# An antibody Fv against a bacterial DUF2442 domain-containing protein

The surface this antibody covers on its target, a bacterial DUF2442 domain-containing protein, is made largely of strands and helices. The heavy-chain loops face a mostly acidic stretch, while the light-chain loops lie over a mixture of aromatic, aliphatic and charged residues.

Target sequence: MIQGKSVEINENYLQIEVMDGRIISIPLSWYTPLVLASSEQREQFRFIARNTMIEWEDLDLHLDIEEMFRVNLEQAA

Starting design: VH: QVQLVQSGAEVKKPGASVKVSCKASGYTFTDHSIHWVRQAPGQGLEWMGRIVIKTNVIKYAPRLQDRVTMTRDTSTSTVYMELSSLRSEDTAVYYCARQEDGSMDYWGQGTTVTVSS VL: DVVMTQSPLSLPVTLGQPASISCKSSQSLDRGGIAGNLNWFQQRPGQSPRRLIYWISTRASGVPDRFSGSGSGTDFTLKISRVEAEDVGVYYCMQNLYSPRTFGQGTRLEIK

Backbone model:
Amino acid sequence: MIQGKSVEINENYLQIEVMDGRIISIPLSWYTPLVLASSEQREQFRFIARNTMIEWEDLDLHLDIEEMFRVNLEQAA
Amino acid sequence: QVQLVQSGAEVKKPGASVKVSCKASGYTFTDHSIHWVRQAPGQGLEWMGRIVIKTNVIKYAPRLQDRVTMTRDTSTSTVYMELSSLRSEDTAVYYCARQEDGSMDYWGQGTTVTVSS
Amino acid sequence: DVVMTQSPLSLPVTLGQPASISCKSSQSLDRGGIAGNLNWFQQRPGQSPRRLIYWISTRASGVPDRFSGSGSGTDFTLKISRVEAEDVGVYYCMQNLYSPRTFGQGTRLEIK
């Protein structure tokens, strides 16, 4: 079980720090709702499901943190 | 303990508007979005839209966006769905539903709206 | 709009027998770690819909363990291991990855 600790977003990347100290950095372009969102909307997230998922309720976007690790390794082509 | 209680049945003529209410109880109202879903007689489910209670951010189904308005009143823990320029094909049961974990965990009892000339 | 196609549309089942309902999406629901975009609802005769399964395979509170969900990509399945009389109703899948949210056309389960 991989649990999120913090989220940072810049122009190019979504960065998730997890409780075990790892940081995953994903191209923001993978997530069109985040690309199109204002900075205020990007900051309105919460961890749910015992911090295993991230919800941006305004954007109707839900990410599974463990799946982000798997998909990043496989889809980086 | 979570309940969504909707307003009563409505009979309307074509061209009129209808406003359905959905009163929430048993949870912190501002912590959950509310969806509206309708079901025409003998038909399946159609998503109409969602309102984020905390921020008042609303997403409407594109097919209905010109005729539907969703509002909320946090002082009464109530959401409203108004559908204008009614047509016979708008005859349906209208449901409100609470969002939880990206899904709809509790549903109201439904409000029958009948549009007939 | 993402089209959700259920099969069969009508499912007569003998009490105690297993049942299986397929739901197929017109677009993949696997995207960049985006979670659990397939849900199942049950609508008993004369009642509001009830959530059965969310996040593809997670049973909602109060749902018996004879219900299970599985799948990925475009292909998803709801299974009932042993059908009981109370399971009569219409079952809907719904995707919540793409706007607007869309439902399958429903599968009517009947006891024969």
């Amino acid at each position: 079980m991989i649990q999120g600790k913090s989220v940072e977003i810049n122009e190019n990347y979504l960065q998730i720090e997890v409780m075990d100290g790892r940081i995953i950095s994903i191209p923001l372009s993978w997530y069109t709702p985040l690309v199109l969102a204002s900075s205020e909307q990007r900051e309105q997230f919460r961890f749910i499901a015992r911090n295993t998922m991230i919800e941006w309720e305004d954007l109707d976007l839900h990410l599974d943190i463990e799946e982000m690790f798997r998909v990043n390794l496989e889809q980086a082509a | 303990q979570v309940q969504l209680v909707q307003s009563g049945a409505e009979v309307k003529k074509p061209g009129a508007s209808v406003k359905v209410s959905c009163k929430a109880s048993g949870y912190t109202f501002t912590d959950h979005s509310i969806h509206w879903v309708r079901q025409a007689p003998g038909q399946g489910l159609e998503w109409m839209g969602r309102i984020v209670i905390k921020t008042n951010v609303i997403k409407y189904a594109p097919r209905l966006q010109d005729r539907v308005t969703m509002t909320r009143d946090t002082s009464t823990s109530t959401v409203y769905m108004e559908l204008s320029s009614l047509r016979s094909e708008d005859t349906a049961v209208y449901y409100c539903a609470r969002q939880e974990d990206g899904s709809m965990d509790y549903w109201g009892q439904g409000t029958t709206v009948t549009v007939s000339s | 709009d993402v089209v959700m196609t259920q099969s069969p549309l009508s499912l007569p089942v003998t009490l105690g027998q297993p049942a299986s309902i397929s739901c197929k999406s017109s677009q993949s629901l696997d995207r960049g770690g985006i979670a659990g975009n397939l849900n199942w609802f049950q609508q008993r005769p004369g009642q509001s819909p009830r959530r059965l399964i969310y996040w593809i395979s997670t049973r909602a509170s109060g749902v018996p363990d004879r219900f299970s969900g599985s799948g990925s990509g475009t292909d998803f399945t709801l299974k009932i291991s042993r059908v009981e009389a109370e399971d009569v109703g219409v079952y809907y899948c719904m995707q919540n990855l793409y706007s607007p949210r869309t439902f399958g056309q429903g599968t009517r389960l009947e006891i024969k």

Residues are numbered sequentially along each chain, not by an antibody scheme. Every complex here is modelled, and every binding outcome is a prediction rather than a measurement. Each design is compared with the working design, the best one so far.

## The light-chain loops

What happens when the light-chain swaps G33M and R101H are made together?

Prediction: Binding is essentially unchanged, and neither swap is kept. In CDR-L1, methionine retains glycine's backbone hydrogen bond with target D64 and adds contact with target I26, W30, E67 and M68. In CDR-L3, histidine gives up arginine's salt bridge to target D60. Light-chain G32 also loses its hydrogen bond to target Y31, so gains and losses may cancel.

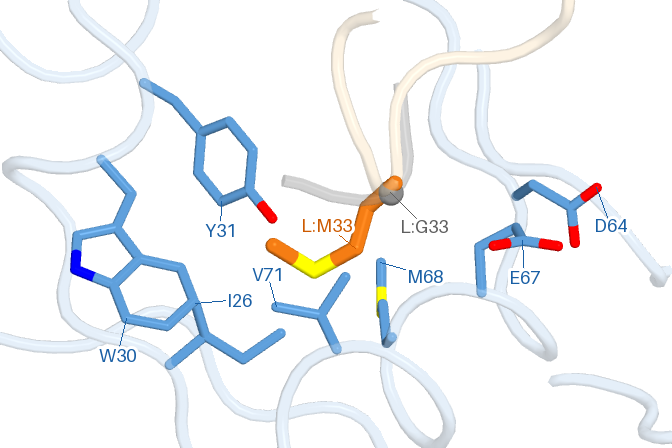
Light-chain G33M is shown with the old residue in gray, the new in orange, and target residues including W30, D64 and M68 in blue. The close-ups each come from a single predicted structure, whose polar contacts are dashed; a bond that most other predictions lack is treated as absent in the text.

How does light-chain G32P fare?

Prediction: The swap is predicted to strengthen binding and enters the working design. Glycine at this CDR-L1 position offers only a backbone hydrogen bond to target Y31. Proline keeps that bond and rests its ring against target W30 and V71. Covering these nonpolar residues probably helps, and replacing a flexible glycine may also steady the loop.

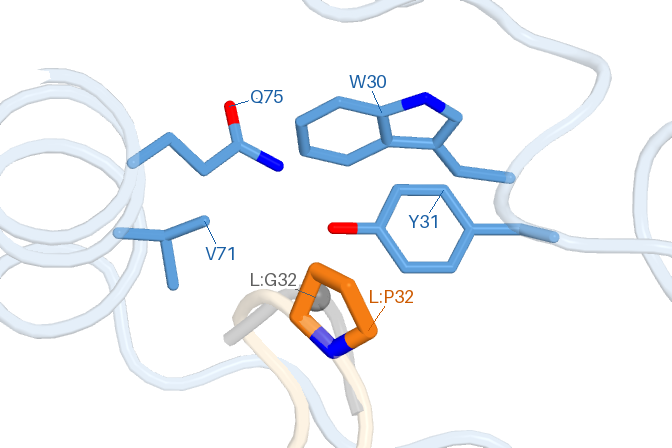
Light-chain G32P is shown with target W30, Y31 and V71.

## The heavy-chain loops and the acidic stretch

What does heavy-chain V52I do?

Prediction: Binding is reduced, so valine stays. Valine in CDR-H2 lies against target E57. Isoleucine reaches target D58 as well, but heavy-chain T55 loses both its hydrogen bond and its close contact with that aspartate. The extra carbon appears to crowd out a useful polar neighbour.

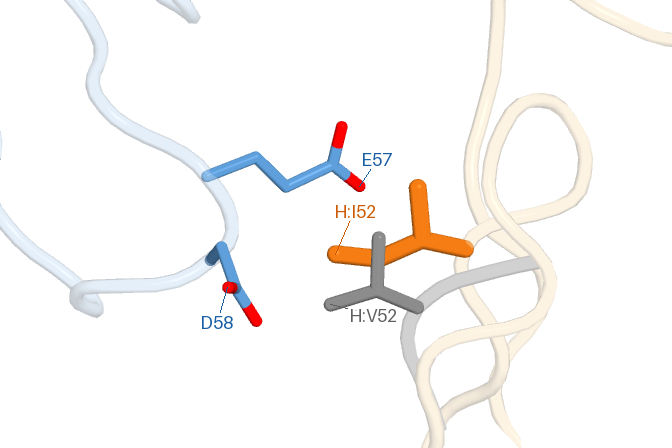
Heavy-chain V52I is shown with target E57 and D58.

Does heavy-chain G102N make a difference?

Prediction: Binding stays about level, and the swap is set aside. Glycine in CDR-H3 only grazes target E55 and H62, whereas asparagine sits against H62 and hydrogen bonds to it. The new bond may only repay the cost of taking the amide out of water.

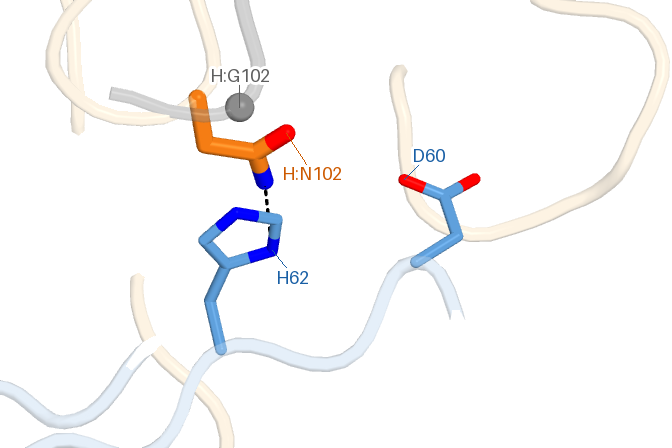
Heavy-chain G102N appears beside target D60 and H62.

What if heavy-chain V52I is combined with heavy-chain K59L?

Prediction: The pair is predicted to weaken binding greatly and is dropped. In the working design, these CDR-H2 residues meet the acidic stretch, valine touching target E57 and lysine forming a salt bridge with target D60. The new complex cannot be modelled reliably, so its contacts are unknown. The loss exceeds that from V52I alone, suggesting that nonpolar leucine suits these acidic surroundings poorly, at least alongside isoleucine.

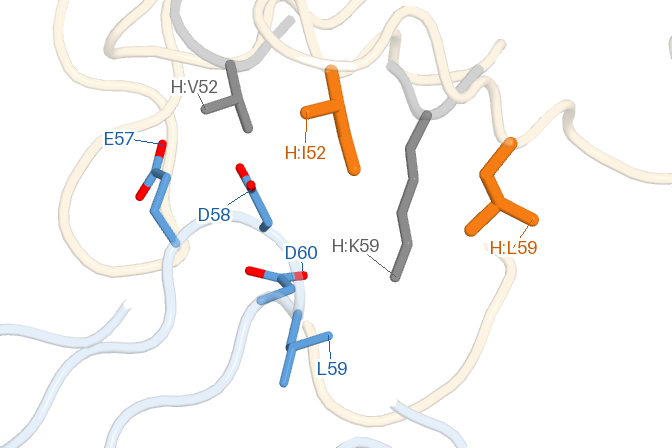
Heavy-chain V52I and K59L are shown with target E57, D58 and D60.

How does a design with heavy-chain V57R compare?

Prediction: Binding is much the same, and valine is retained. Valine in CDR-H2 already touches target D58. Arginine adds a salbridge-forming charge that pairs with D58 and also reaches target Q41. Elsewhere, heavy-chain R50 gains a hydrogen bond to the target D58 backbone, while light-chain P32 loses touch with target V71. The cost of ordering a long, hydrated side chain may offset the gains.

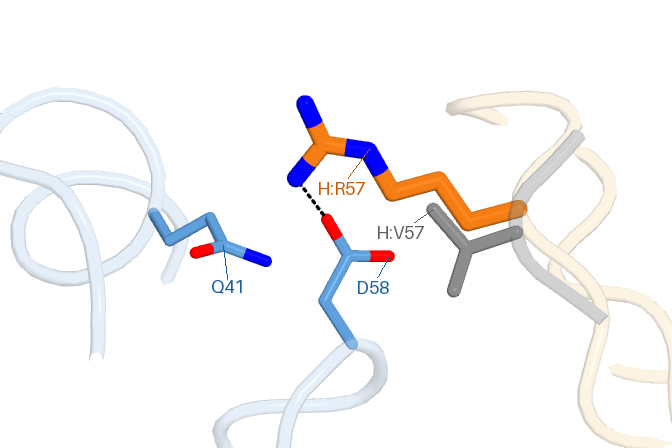
Heavy-chain V57R appears with target Q41 and D58.

What follows from heavy-chain R50K?

Prediction: The swap is predicted to be harmless but brings no gain, so arginine stays. Lysine preserves this CDR-H2 position's salt bridge with target D60 and hydrogen bonds to the target E57 backbone, while heavy-chain K59 loses its own bridge to D60. Either positive side chain seems able to serve here.

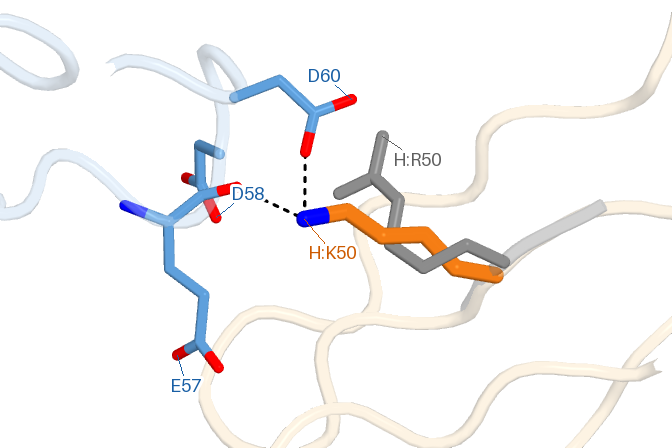
Heavy-chain R50K is shown with target E57, D58 and D60.

## CDR-L1 and the target's helices

What is the effect of light-chain G33W?

Prediction: Binding hardly shifts, and glycine remains. Tryptophan keeps the backbone bond with target D64, spreads over target I24, I26, W30, E67 and M68, and hydrogen bonds to the E67 backbone. Light-chain P32 loses contact with target V71. These contacts do not readily explain why so much added surface brings no benefit.

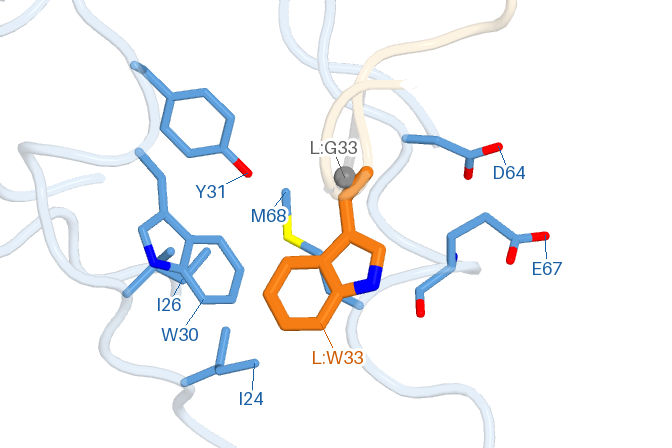
Light-chain G33W is shown among target I24, I26, W30, E67 and M68.

And light-chain R31Q?

Prediction: Binding is about unchanged, and the swap is not carried forward. Arginine hydrogen bonds to the target W30 backbone, whereas glutamine finds no lasting partner. Light-chain I34 also loses contact with target L61. Both interactions appear dispensable.

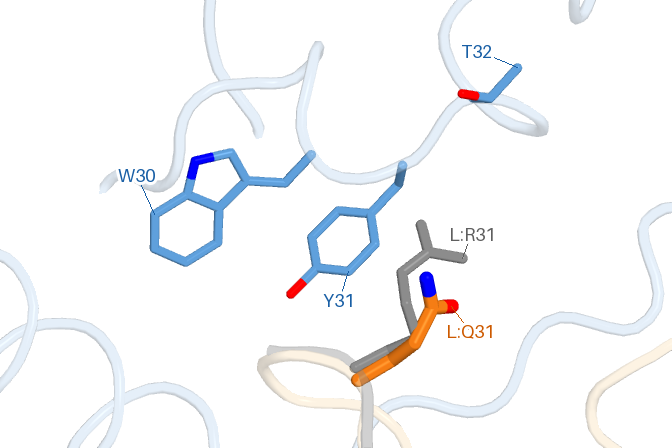
Light-chain R31Q appears with target W30, Y31 and T32.

What does light-chain G36K do?

Prediction: Binding is improved, and lysine joins the working design. Glycine makes no consistent contact with the target, and lysine only brushes target E67. Attraction between their opposite charges is a plausible reason for the gain, though so faint a contact does not establish it.

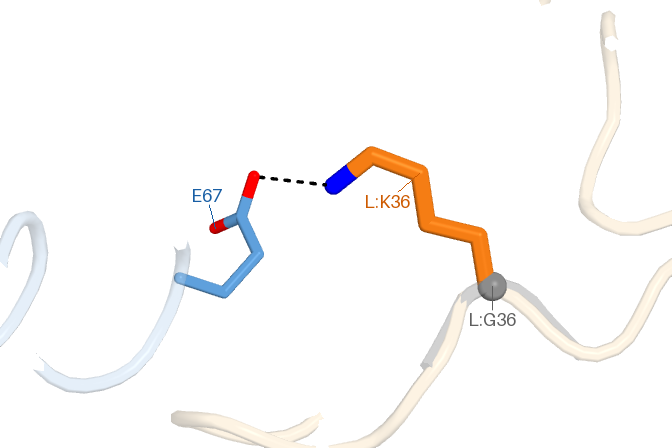
Light-chain G36K is shown with target E67.

How do light-chain R31G and G33W behave together?

Prediction: Binding is weaker, and both swaps are discarded. Glycine removes arginine's glancing contact with target W30. Tryptophan again covers the patch around target I26, W30 and M68 and keeps the backbone bond with target D64, while heavy-chain S33 gains contact with target E57. Since G33W and R31Q are each tolerated in the earlier working design, glycine at light-chain position 31 may loosen the loop. It is not tested alone, however, so the combination could be responsible.

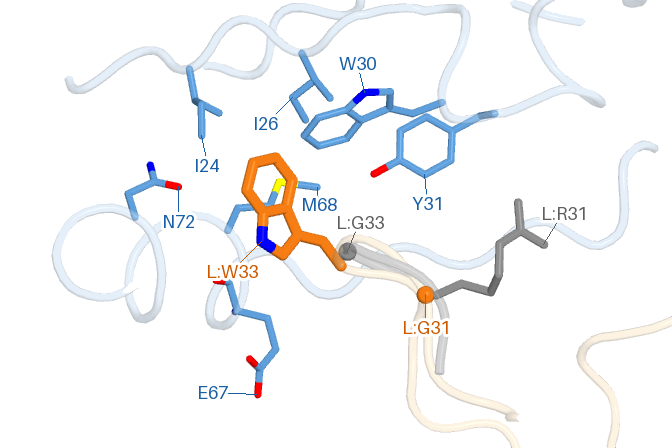
Light-chain R31G and G33W are shown with target I26, W30, Y31, E67 and M68.

## Around the target strand from D60 to D64

What comes of pairing heavy-chain K59H with heavy-chain G102T?

Prediction: The pair is predicted to be helpful, and both swaps are kept. In CDR-H2, histidine trades lysine's salt bridge with target D60 for a hydrogen bond to the target D58 backbone. In CDR-H3, threonine settles against target H62, which glycine only skims. Heavy-chain R50 also gains close contact with D60. A snugger fit along the strand may explain the result, but neither swap can be credited alone.

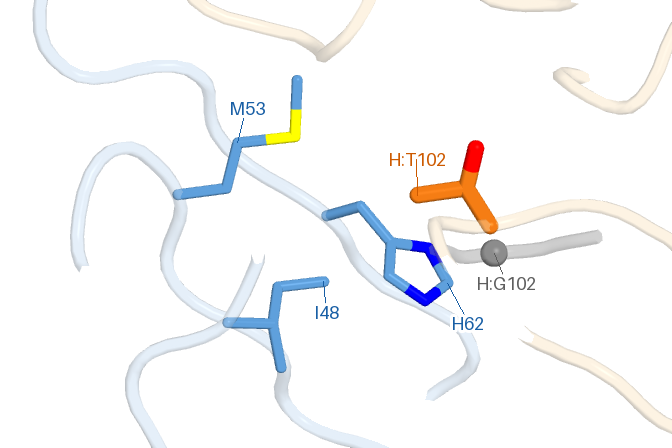
Heavy-chain G102T is shown with target I48, M53 and H62.

Does light-chain I34V change anything?

Prediction: Binding remains comparable, and isoleucine stays. Isoleucine in CDR-L1 nestles against target Y31 and L63. The shorter valine makes only light contact with these and with target H62 and D64. The packing supplied by that one carbon seems to count for little.

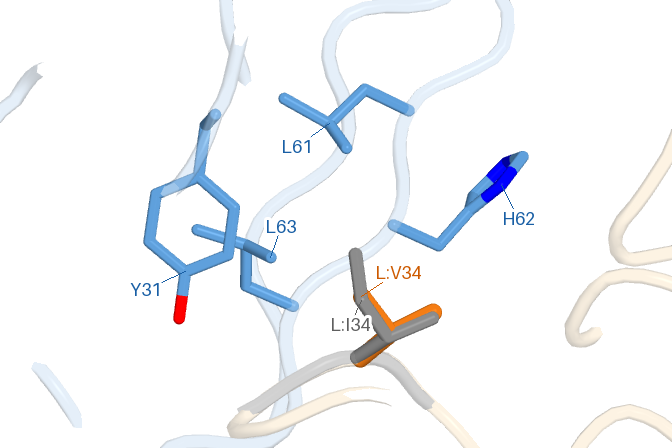
Light-chain I34V appears with target Y31, L61, H62 and L63.

## CDR-L1 near target W30 and E67

What about light-chain G33F together with light-chain K36R?

Prediction: Binding is effectively unchanged, so neither swap is adopted. Phenylalanine keeps the backbone bond with target D64 and adds contact with target I26, W30, E67 and M68, while light-chain I34 loses contact with target L63. Lysine forms a salt bridge with target E67 in the current working design. Arginine preserves it but comes near the like charge of target R70, so small gains and penalties may balance.

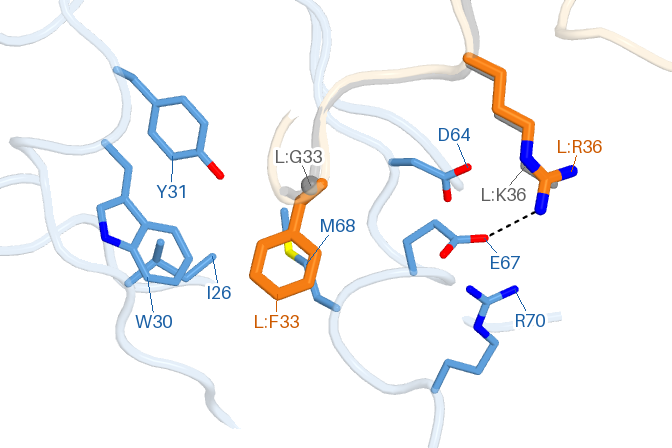
Light-chain G33F and K36R are shown with target W30, D64, E67, M68 and R70.

How does light-chain P32E fare?

Prediction: The swap is predicted to be neutral, and proline is retained. Like proline, glutamate lies against target W30 and makes the backbone hydrogen bond to target Y31. It also reaches target V71, which proline no longer touches in the working design. This suggests that the advantage over glycine comes from having a side chain here and does not require proline's ring.

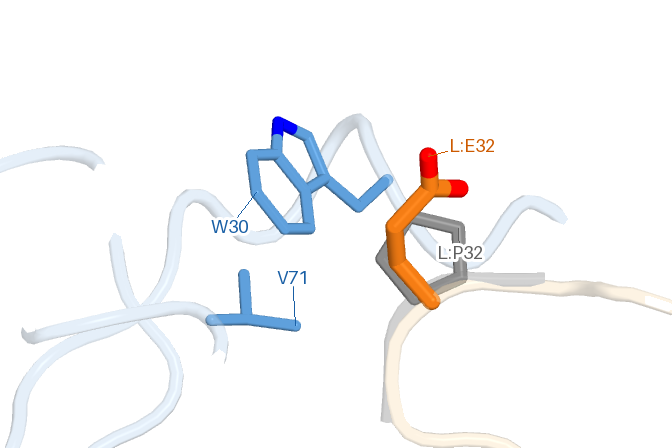
Light-chain P32E appears with target W30 and V71.

## The whole interface

The best design overall carries light-chain G32P and G36K with heavy-chain K59H and G102T. Its predicted binding is far stronger than that of the starting design, and its interface is modelled with confidence.

Final design: VH: QVQLVQSGAEVKKPGASVKVSCKASGYTFTDHSIHWVRQAPGQGLEWMGRIVIKTNVIHYAPRLQDRVTMTRDTSTSTVYMELSSLRSEDTAVYYCARQEDTSMDYWGQGTTVTVSS VL: DVVMTQSPLSLPVTLGQPASISCKSSQSLDRPGIAKNLNWFQQRPGQSPRRLIYWISTRASGVPDRFSGSGSGTDFTLKISRVEAEDVGVYYCMQNLYSPRTFGQGTRLEIK

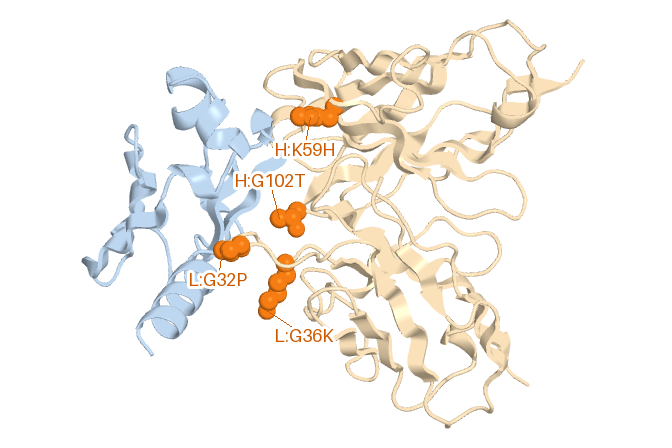
The final complex is shown with the target in pale blue, the binder in pale orange, and side chains that differ from the start as orange spheres.

What does this target want from a binder?

Along the acidic stretch, the predictions favor polar partners that fit without crowding. Heavy-chain S33, T55 and Q99 hydrogen bond to target E57, D58 and E55, respectively. Arginine or lysine at heavy-chain position 50 pairs with target D60, as does light-chain R101. Histidine at heavy-chain position 59 and threonine at 102 are favored as a pair.

In CDR-L1, the backbones of light-chain residues 32, 33 and 35 bond to target Y31, D64 and H62. The predictions favor a side chain at light-chain position 32 that meets target W30, either proline or glutamate, and a positive charge at 36 near target E67. Isoleucine or valine serves at light-chain position 34, while light-chain W55 in CDR-L2 covers target A49 and M53.

The predictions disfavor isoleucine at heavy-chain position 52, especially with leucine at 59, and glycine at light-chain position 31 combined with tryptophan at 33. Bulky residues at light-chain position 33 touch more of the target, yet no design carrying one has better predicted binding, so glycine is enough there.